Recognition of a bacterial thioredoxin by an antibody Fv

The surface that this antibody covered on bacterial thioredoxin consisted mostly of loops, with an exposed tryptophan and neighbouring hydrophobic residues bordered by acidic and basic side chains. All structures and binding effects described here were computed rather than measured, and may be mistaken.

Target sequence: MSEKIANLTAETFKLTVNSSQTPVLVDFWAPWCGPCKAIAPILEELAVELNGKLAIAKLNIDEHDSIPAEYGVRAIPTMILFKGGKVAETLVGLMPKETLKAKLKAHLN

Starting antibody: VH: EVQLVESGGGLVQPGGSLRLSCAASGFTFSSYSMNWVRQAPGKGLEWVSWIYKSLDEIYYADSVKGRFTISRDNAKNSLSLQMNSLRDEDTAVYYCARRNGSKTKPQLEVWGQGTTVTVSS VL: DIQMTQSPSSVSASVGDRVTITCRASQGVESYLAWYQQKPGKAPKFLIYAASKLESGVPSRFSGSGSGTDFTLTISSLQPEDFATYYCLQDYLMPFTFGGGTKVEIK

Computed backbone of the complex, before any changes:
């Protein structure tokens, strides 16, 4: 359990994405999703490694289904990178840590 | 009142096909994930398939994967199960059941009465 | 896949007895565990969700407990209408899986 990765609600999602001074990666997930559980430890590691450069948060789509619809999420896990409140990249599916890290770093500087 | 009514069961030969339907009423169908669950004569319950409410997420039990296709038509409040390449072990009562995705709400809380599929030579 | 092992497979009991049914998961399912009652010729009836929470309208003599891998359903004072088969279901991880069932027979 990581205290560096916030669990967003529909209300806190917009606040977090729009007010963050750093890019925000939002992980759309559900408890029944095996690949979502597999990527979770990768995200915990990246939250530590990219602290100060990237904020990472989660949104449980079973509990907050209006946000996925707004951003066209069709499958999970889906991770959406926001910069200044706007979508910078959408990453779908389980992938190796170094692949995910490389894709994210392309947007960080 | 909330209702689920299955139809389309019958007698079919091994290797044959059958399409089951589940008509939903009394609730906002598009807000619920839907399941098929079956029960062979004298046996326990077996989960068969699930289709999510709002995403392209569909799952099957290994025993039916590649042979069965779940689908839904939210405009018609209808759930379907296309069953191909049927085998003797597919003989069962087939139930549809609704599931809410929230862990604070009951799972599989509403069931239909079932429709019987018999696969026999 | 998560295997759900239910025991006993059947139990005979008298009206007023305490009956305990167990369900064991092959790996942790947290509290994503539900209990169902099924009478002959009928669809299953939902009793308990989240391992321990009673569905509305279920008599208070029914209770559920456990988390992780070991779960129980208890009927504190068996009534004639409790004659049925009981199933657990894990809804933690796809594919969802049922226990094998426990038939409760009234002596």
């Amino acid at each position: 359990m990581s205290e560096k990765i916030a669990n967003l609600t529909a209300e806190t999602f917009k606040l977090t994405v729009n007010s963050s001074q750093t890019p925000v990666l939002v992980d759309f997930w559900a408890p029944w999703c095996g690949p979502c559980k597999a990527i979770a430890p990768i995200l915990e590691e990246l939250a530590v490694e990219l602290n100060g450069k990237l904020a990472i948060a989660k949104l449980n789509i079973d509990e907050h289904d209006s946000i996925p619809a707004e951003y066209g999420v069709r499958a999970i896990p889906t991770m959406i990178l926001f910069k200044g409140g706007k979508v910078a990249e959408t990453l779908v599916g389980l992938m190796p840590k170094e692949t995910l890290k490389a894709k994210l770093k392309a947007h960080l500087n | 009142e909330v209702q689920l009514v299955e139809s389309g069961g019958g007698l079919v030969q091994p290797g044959g096909s059958l399409r089951l339907s589940c008509a939903a009423s009394g609730f906002t169908f598009s807000s619920y994930s839907m399941n098929w669950v079956r029960q062979a004569p004298g046996k326990g319950l077996e989960w068969v398939s699930w289709i999510y409410k709002s995403l392209d997420e569909i799952y099957y039990a290994d025993s039916v994967k590649g042979r069965f296709t779940i689908s839904r038509d939210n405009a018609k409040n209808s759930l379907s199960l296309q069953m191909n390449s049927l085998r003797d072990e597919d003989t069962a009562v087939y139930y549809c059941a609704r599931r809410n995705g929230s862990k604070t709400k009951p799972q599989l809380e509403v069931w239909g009465q079932g429709t019987t599929v018999t696969v026999s030579s | 896949d998560i295997q759900m092992t239910q025991s006993p497979s059947s139990v005979s009991a008298s009206v007023g007895d305490r009956v305990t049914i167990t369900c064991r998961a092959s790996q942790g399912v947290e509290s994503y565990l539900a209990w169902y009652q099924q009478k002959p010729g009928k669809a299953p009836k939902f009793l308990i969700y989240a391992a321990s929470k009673l569905e509305s309208g279920v008599p208070s003599r029914f209770s559920g407990s456990g988390s992780g891998t070991d779960f129980t359903l208890t009927i504190s004072s068996l009534q004639p209408e409790d004659f049925a088969t009981y199933y657990c279901l894990q809804d933690y991880l796809m594919p969802f899986t049922f226990g094998g069932g426990t038939k409760v027979e009234i002596k």

Antibody residues are marked HC (heavy chain) or LC (light chain) and numbered sequentially along each chain; unmarked residues belong to the target.

At the start, target W32 was surrounded by HC W50, HC Y52, HC E57, HC Y59, LC M94 and LC F96. HC L55 lay against I61 and R74, while salt bridges joined HC K53 to D65 and HC D56 to R74. Each mutant was made from, and compared with, the best design so far, called the current lead.

For HC L55F + HC E57Q + HC G101R, predicted affinity was far lower than that of the starting antibody. The replacements altered the leucine beside I61, a glutamate hydrogen-bonded to the I76 backbone, and a glycine that grazed D62. The mutant could not be placed reliably on the target, and no single replacement could be blamed.

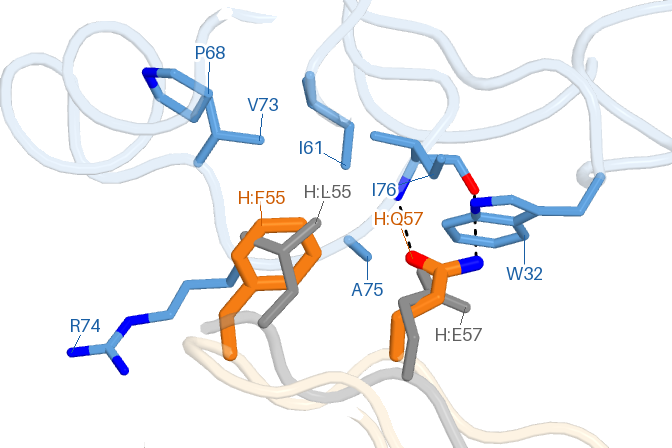
HC L55F + HC E57Q near target W32, I61, R74 and I76, with old side chains gray, new ones orange and target residues blue. These views use one predicted model apiece and draw its polar contacts as dashes; only those that persist from model to model count as bonds in the text.

As far as predicted binding went, HC E57Y + HC S102F + LC Y92L was highly detrimental. HC E57 had contacted W32 and I76, LC Y92 had rested against K37, and HC S102 had lacked a stable partner. With no dependable model of the new complex, the cause remained unresolved.

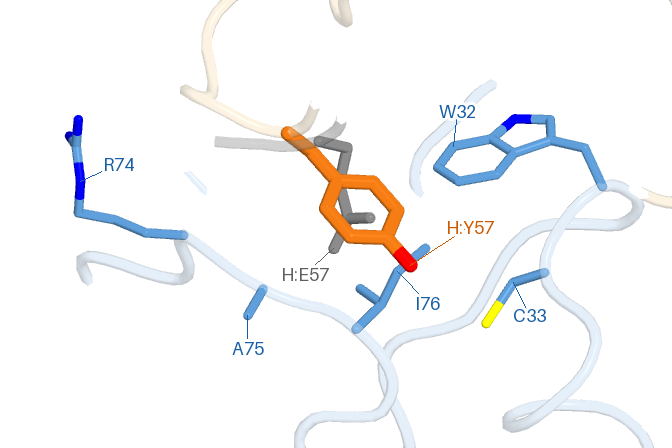
HC E57Y with target W32, C33, R74, A75 and I76.

The HC L55Q mutant was expected to lose much of its affinity. Its binding geometry was uncertain, but a polar amide was presumably a poor substitute for leucine against I61 and the aliphatic stem of R74.

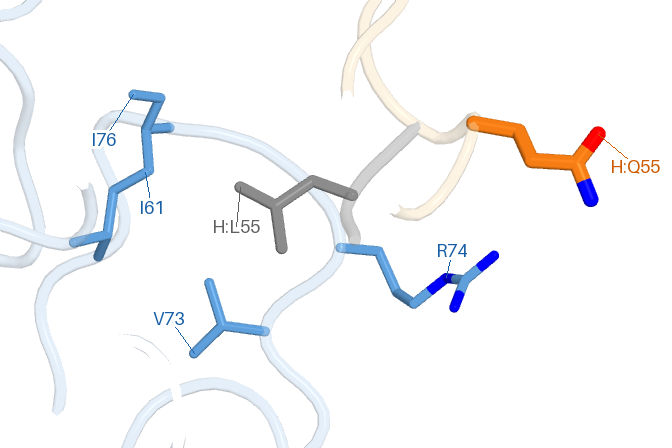
HC L55Q laid onto the earlier design's pose, with target I61, V73, R74 and I76.

The modelled binding of HC S102V was judged far better, and this mutant became the current lead. Where serine had made no lasting contact, valine brushed D62 and E63. More happened elsewhere: HC R99 formed a salt bridge with D62, the HC K103 backbone hydrogen-bonded to E63, and LC Y92 met P31. The branched side chain may therefore have acted by settling the third heavy-chain loop against the acidic patch.

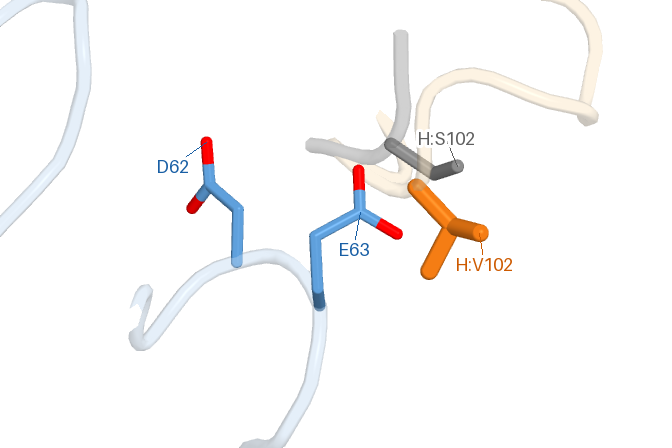
HC S102V with target D62 and E63.

The predicted affinity of HC Y52W + HC G101Q + LC L93V was far below that of the current lead. HC Y52 had touched W32 and I61 and hydrogen-bonded to D62, HC G101 had skimmed D62 and E63, and LC L93 had contacted W32 and K37. No trustworthy arrangement emerged to show which change mattered.

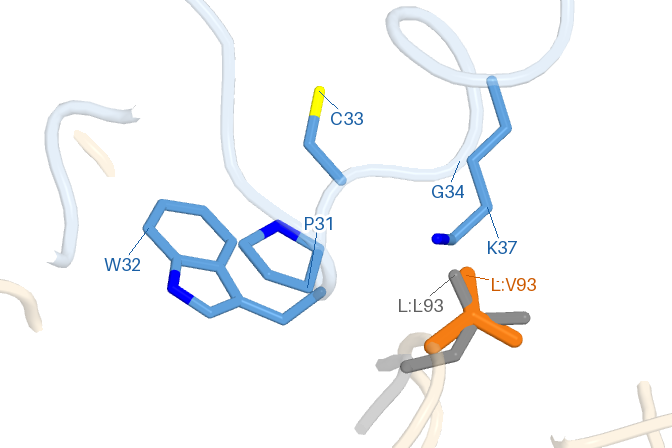
LC L93V with target P31, W32, G34 and K37.

For computed binding, HC G101V was strongly detrimental. Valine kept neither of the glycine's faint contacts with D62 and E63, and LC Y92 lost its packing against P31 and its hydrogen bonds to W32 and K37. Losses on the other chain suggested that the antibody had shifted on the target.

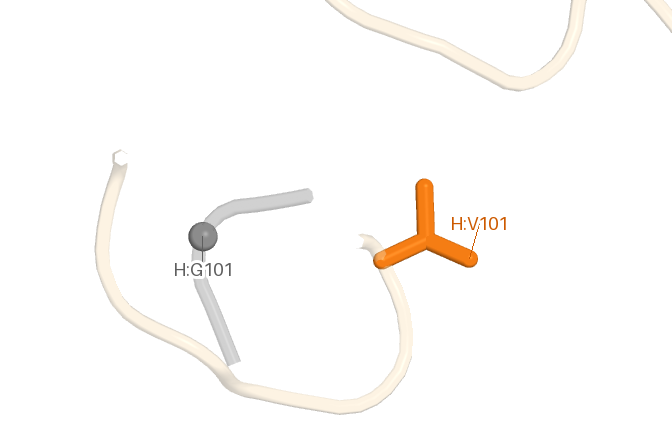
HC G101V, with the old binder laid onto the new pose and no target residue close enough to draw.

The HC Y52H + HC G101I + HC L108N mutant was predicted to gain affinity, and all three replacements were carried forward. Histidine preserved the tyrosine's contacts with W32, I61 and D62, isoleucine reached W32, and HC position 108 still had no stable partner. HC V102 settled against D62 and HC T104 hydrogen-bonded to E63, although the salt bridge from HC R99 to D62 and the hydrogen bond from LC Y92 to K37 disappeared. This mutant alone could not apportion the credit.

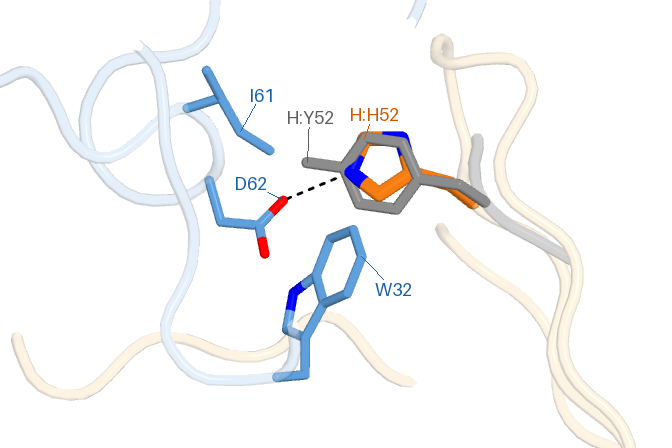
HC Y52H with target W32, I61 and D62.

Against the current lead, the computed binding of HC W50L + HC L55K + LC Y32I was judged far worse. Aromatic rings that had met W32 and P31 were removed, and a charge replaced the leucine now nestled among I61, V73, R74 and I76. Any of these could have done harm, but the complex was too uncertain to tell.

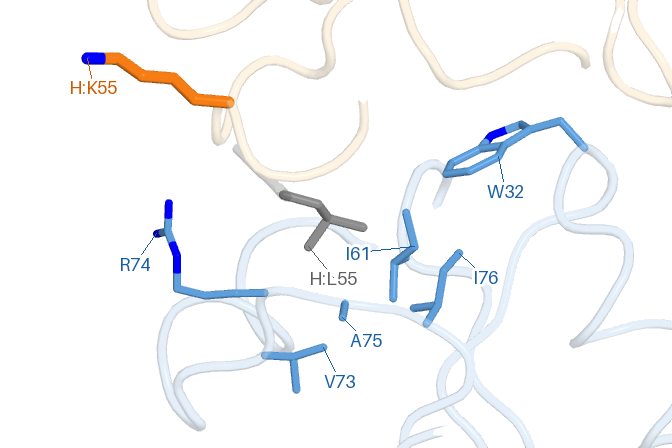
HC L55K laid onto the earlier design's pose, with target I61, V73, R74 and I76.

For HC Q107N, predicted affinity was similar, and the current lead was retained. Neither amide made a persistent contact with the target, which probably explained why shortening the side chain mattered little.

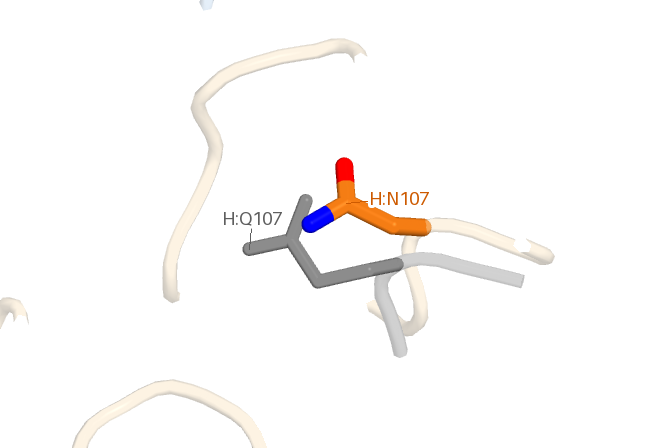
HC Q107N, with no target residue close enough to draw.

As far as modelled binding went, HC K103R was neutral and was not adopted. Both residues hydrogen-bonded to E63 through the backbone, and both carried a positive charge.

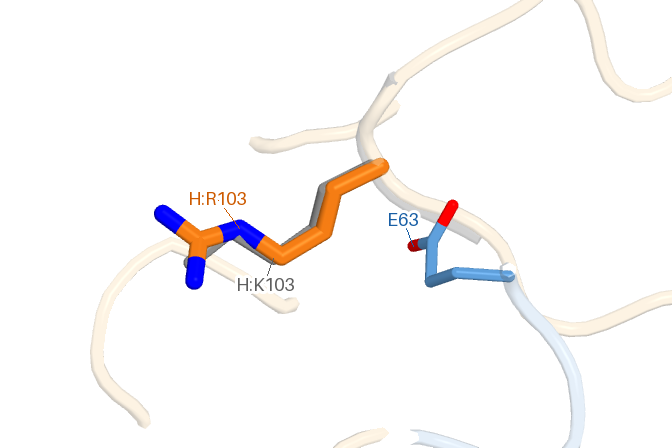
HC K103R with target E63.

The LC L93D mutant was expected to gain affinity, and it became the current lead. Leucine had simply leaned on K37, whereas aspartate formed a salt bridge with it, a plausible source of the gain. The neighbouring LC Y92 also traded a backbone hydrogen bond with W32 for one with K37.

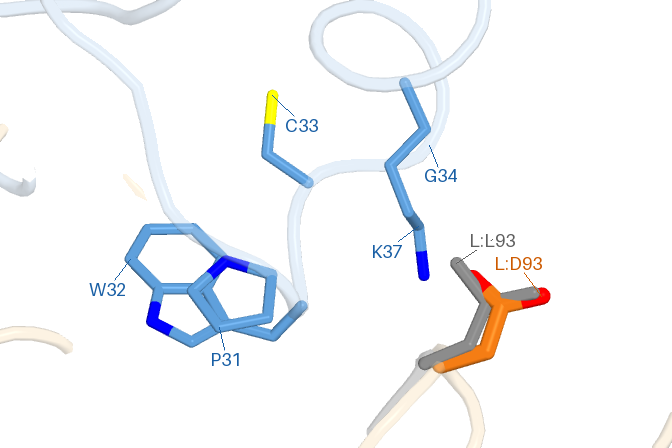
LC L93D with target P31, W32, G34 and K37.

The predicted binding of HC D56E + HC I101E + LC Y92R was judged worse. HC E56 kept the backbone hydrogen bond with R74 but lost the salt bridge. HC E101 left W32 for the acidic D62, and LC R92 put a positive charge near K37 in place of the tyrosine's contacts. Some packing against I61, D62 and E63 was lost elsewhere. Repulsion between like charges probably contributed, although no replacement was tested separately.

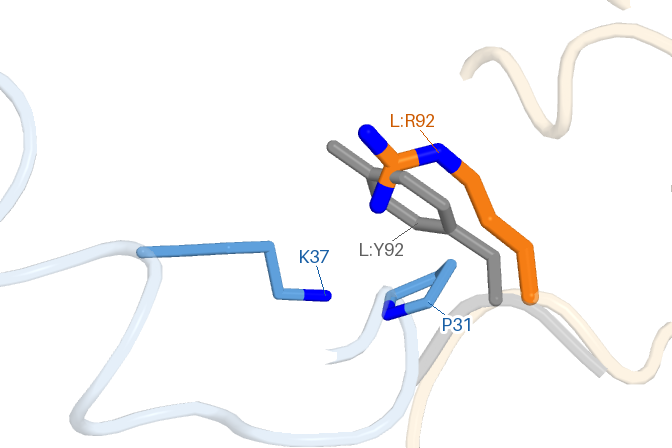
LC Y92R with target P31 and K37.

For HC K103N, computed affinity was lower than that of the current lead. The backbone hydrogen bond to E63 survived, so the contacts did not explain the decline. Since arginine had been tolerated, a long, positive side chain may have been useful near the acidic patch.

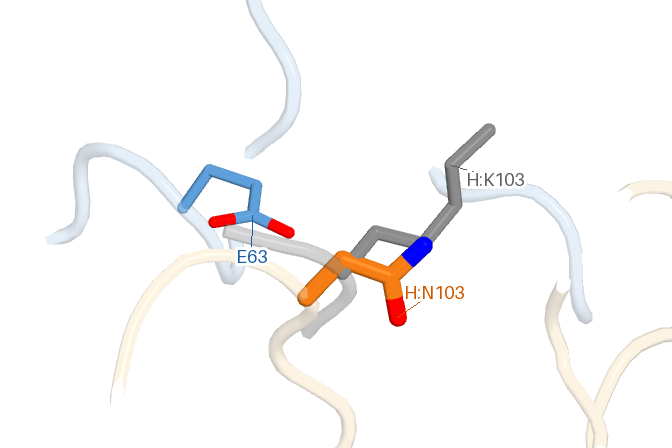
HC K103N with target E63.

In terms of predicted binding, HC H52K was very detrimental. Lysine stayed against W32 and turned the hydrogen bond to D62 into a salt bridge, but lost contact with I61. HC L55 also came away from I61, V73 and R74. The new charge pair apparently could not repay the lost packing.

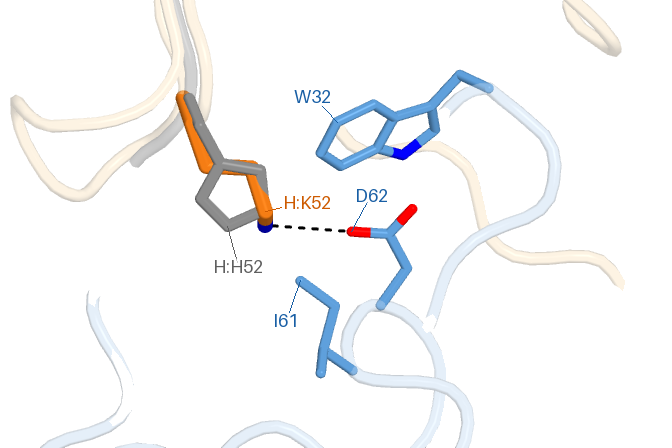
HC H52K with target W32, I61 and D62.

The LC D93F mutant was expected to keep about the affinity of the current lead, which stayed in place. Phenylalanine gave up the salt bridge and only grazed K37. The contacts did not reveal what compensated, but the charge pair appeared dispensable.

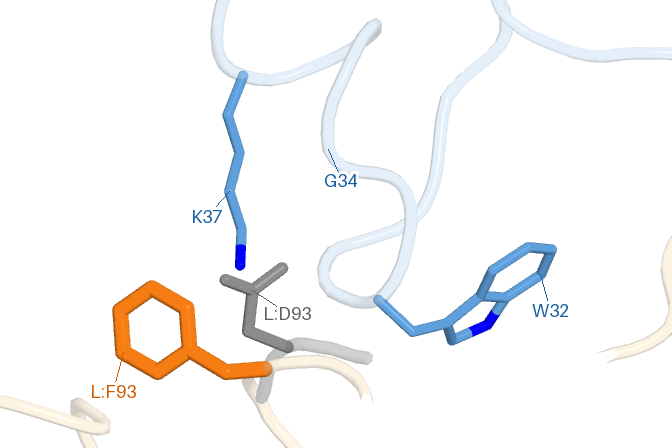
LC D93F with target W32, G34 and K37.

The modelled binding of the reversion HC H52Y was judged far worse. Tyrosine made the same kinds of contact with W32, I61 and D62, and the only loss, the packing of HC T104 against E63, hardly explained so large an effect. The comparison did isolate histidine as important in this background, perhaps because its smaller ring fitted better alongside HC I101.

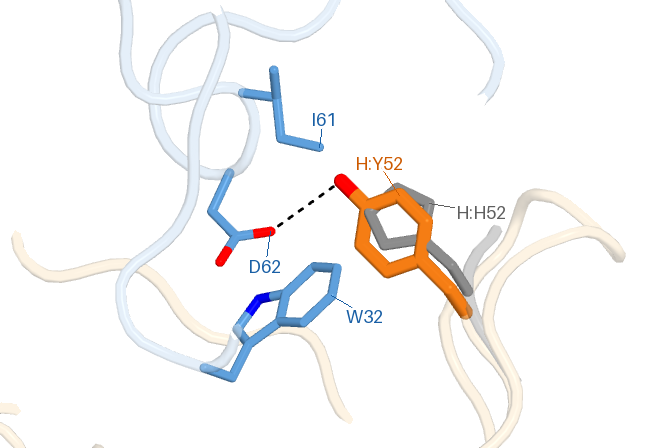
HC H52Y with target W32, I61 and D62.

The best design overall carried HC Y52H + HC G101I + HC S102V + HC L108N + LC L93D and was predicted to bind far better than the starting antibody.

Final antibody: VH: EVQLVESGGGLVQPGGSLRLSCAASGFTFSSYSMNWVRQAPGKGLEWVSWIHKSLDEIYYADSVKGRFTISRDNAKNSLSLQMNSLRDEDTAVYYCARRNIVKTKPQNEVWGQGTTVTVSS VL: DIQMTQSPSSVSASVGDRVTITCRASQGVESYLAWYQQKPGKAPKFLIYAASKLESGVPSRFSGSGSGTDFTLTISSLQPEDFATYYCLQDYDMPFTFGGGTKVEIK

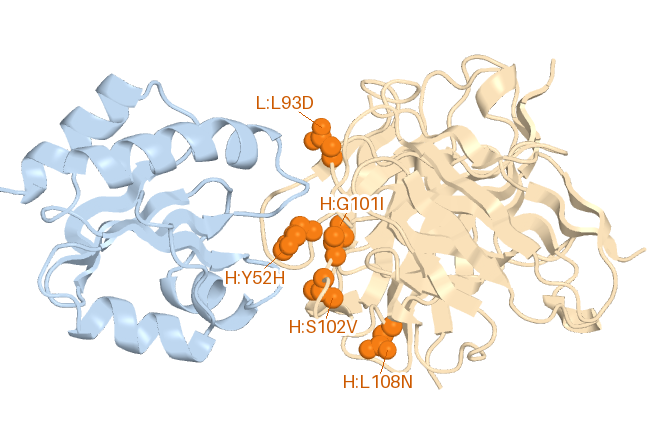
The whole final complex, with the target pale blue, the antibody pale orange and side chains that differ from the start as orange spheres.

The predictions favored a binder that enclosed target W32 in mostly aromatic and hydrophobic side chains, here HC W50, HC H52, HC Y59, HC I101, LC M94 and LC F96. Single replacements supported histidine over tyrosine or lysine at HC position 52, leucine over glutamine at HC position 55 beside I61, and valine over serine at HC position 102.

Around this core, they favored complementary polar groups: HC K53 at D65, HC D56 at R74, HC E57 at the I76 backbone, and HC T104 at E63, with lysine or arginine at HC position 103. Opposite K37, aspartate and phenylalanine served about equally at LC position 93. They argued against valine at HC position 101, at least alongside HC Y52, against trading packing on I61 for a salt bridge and, less certainly, against placing like charges beside D62 or K37.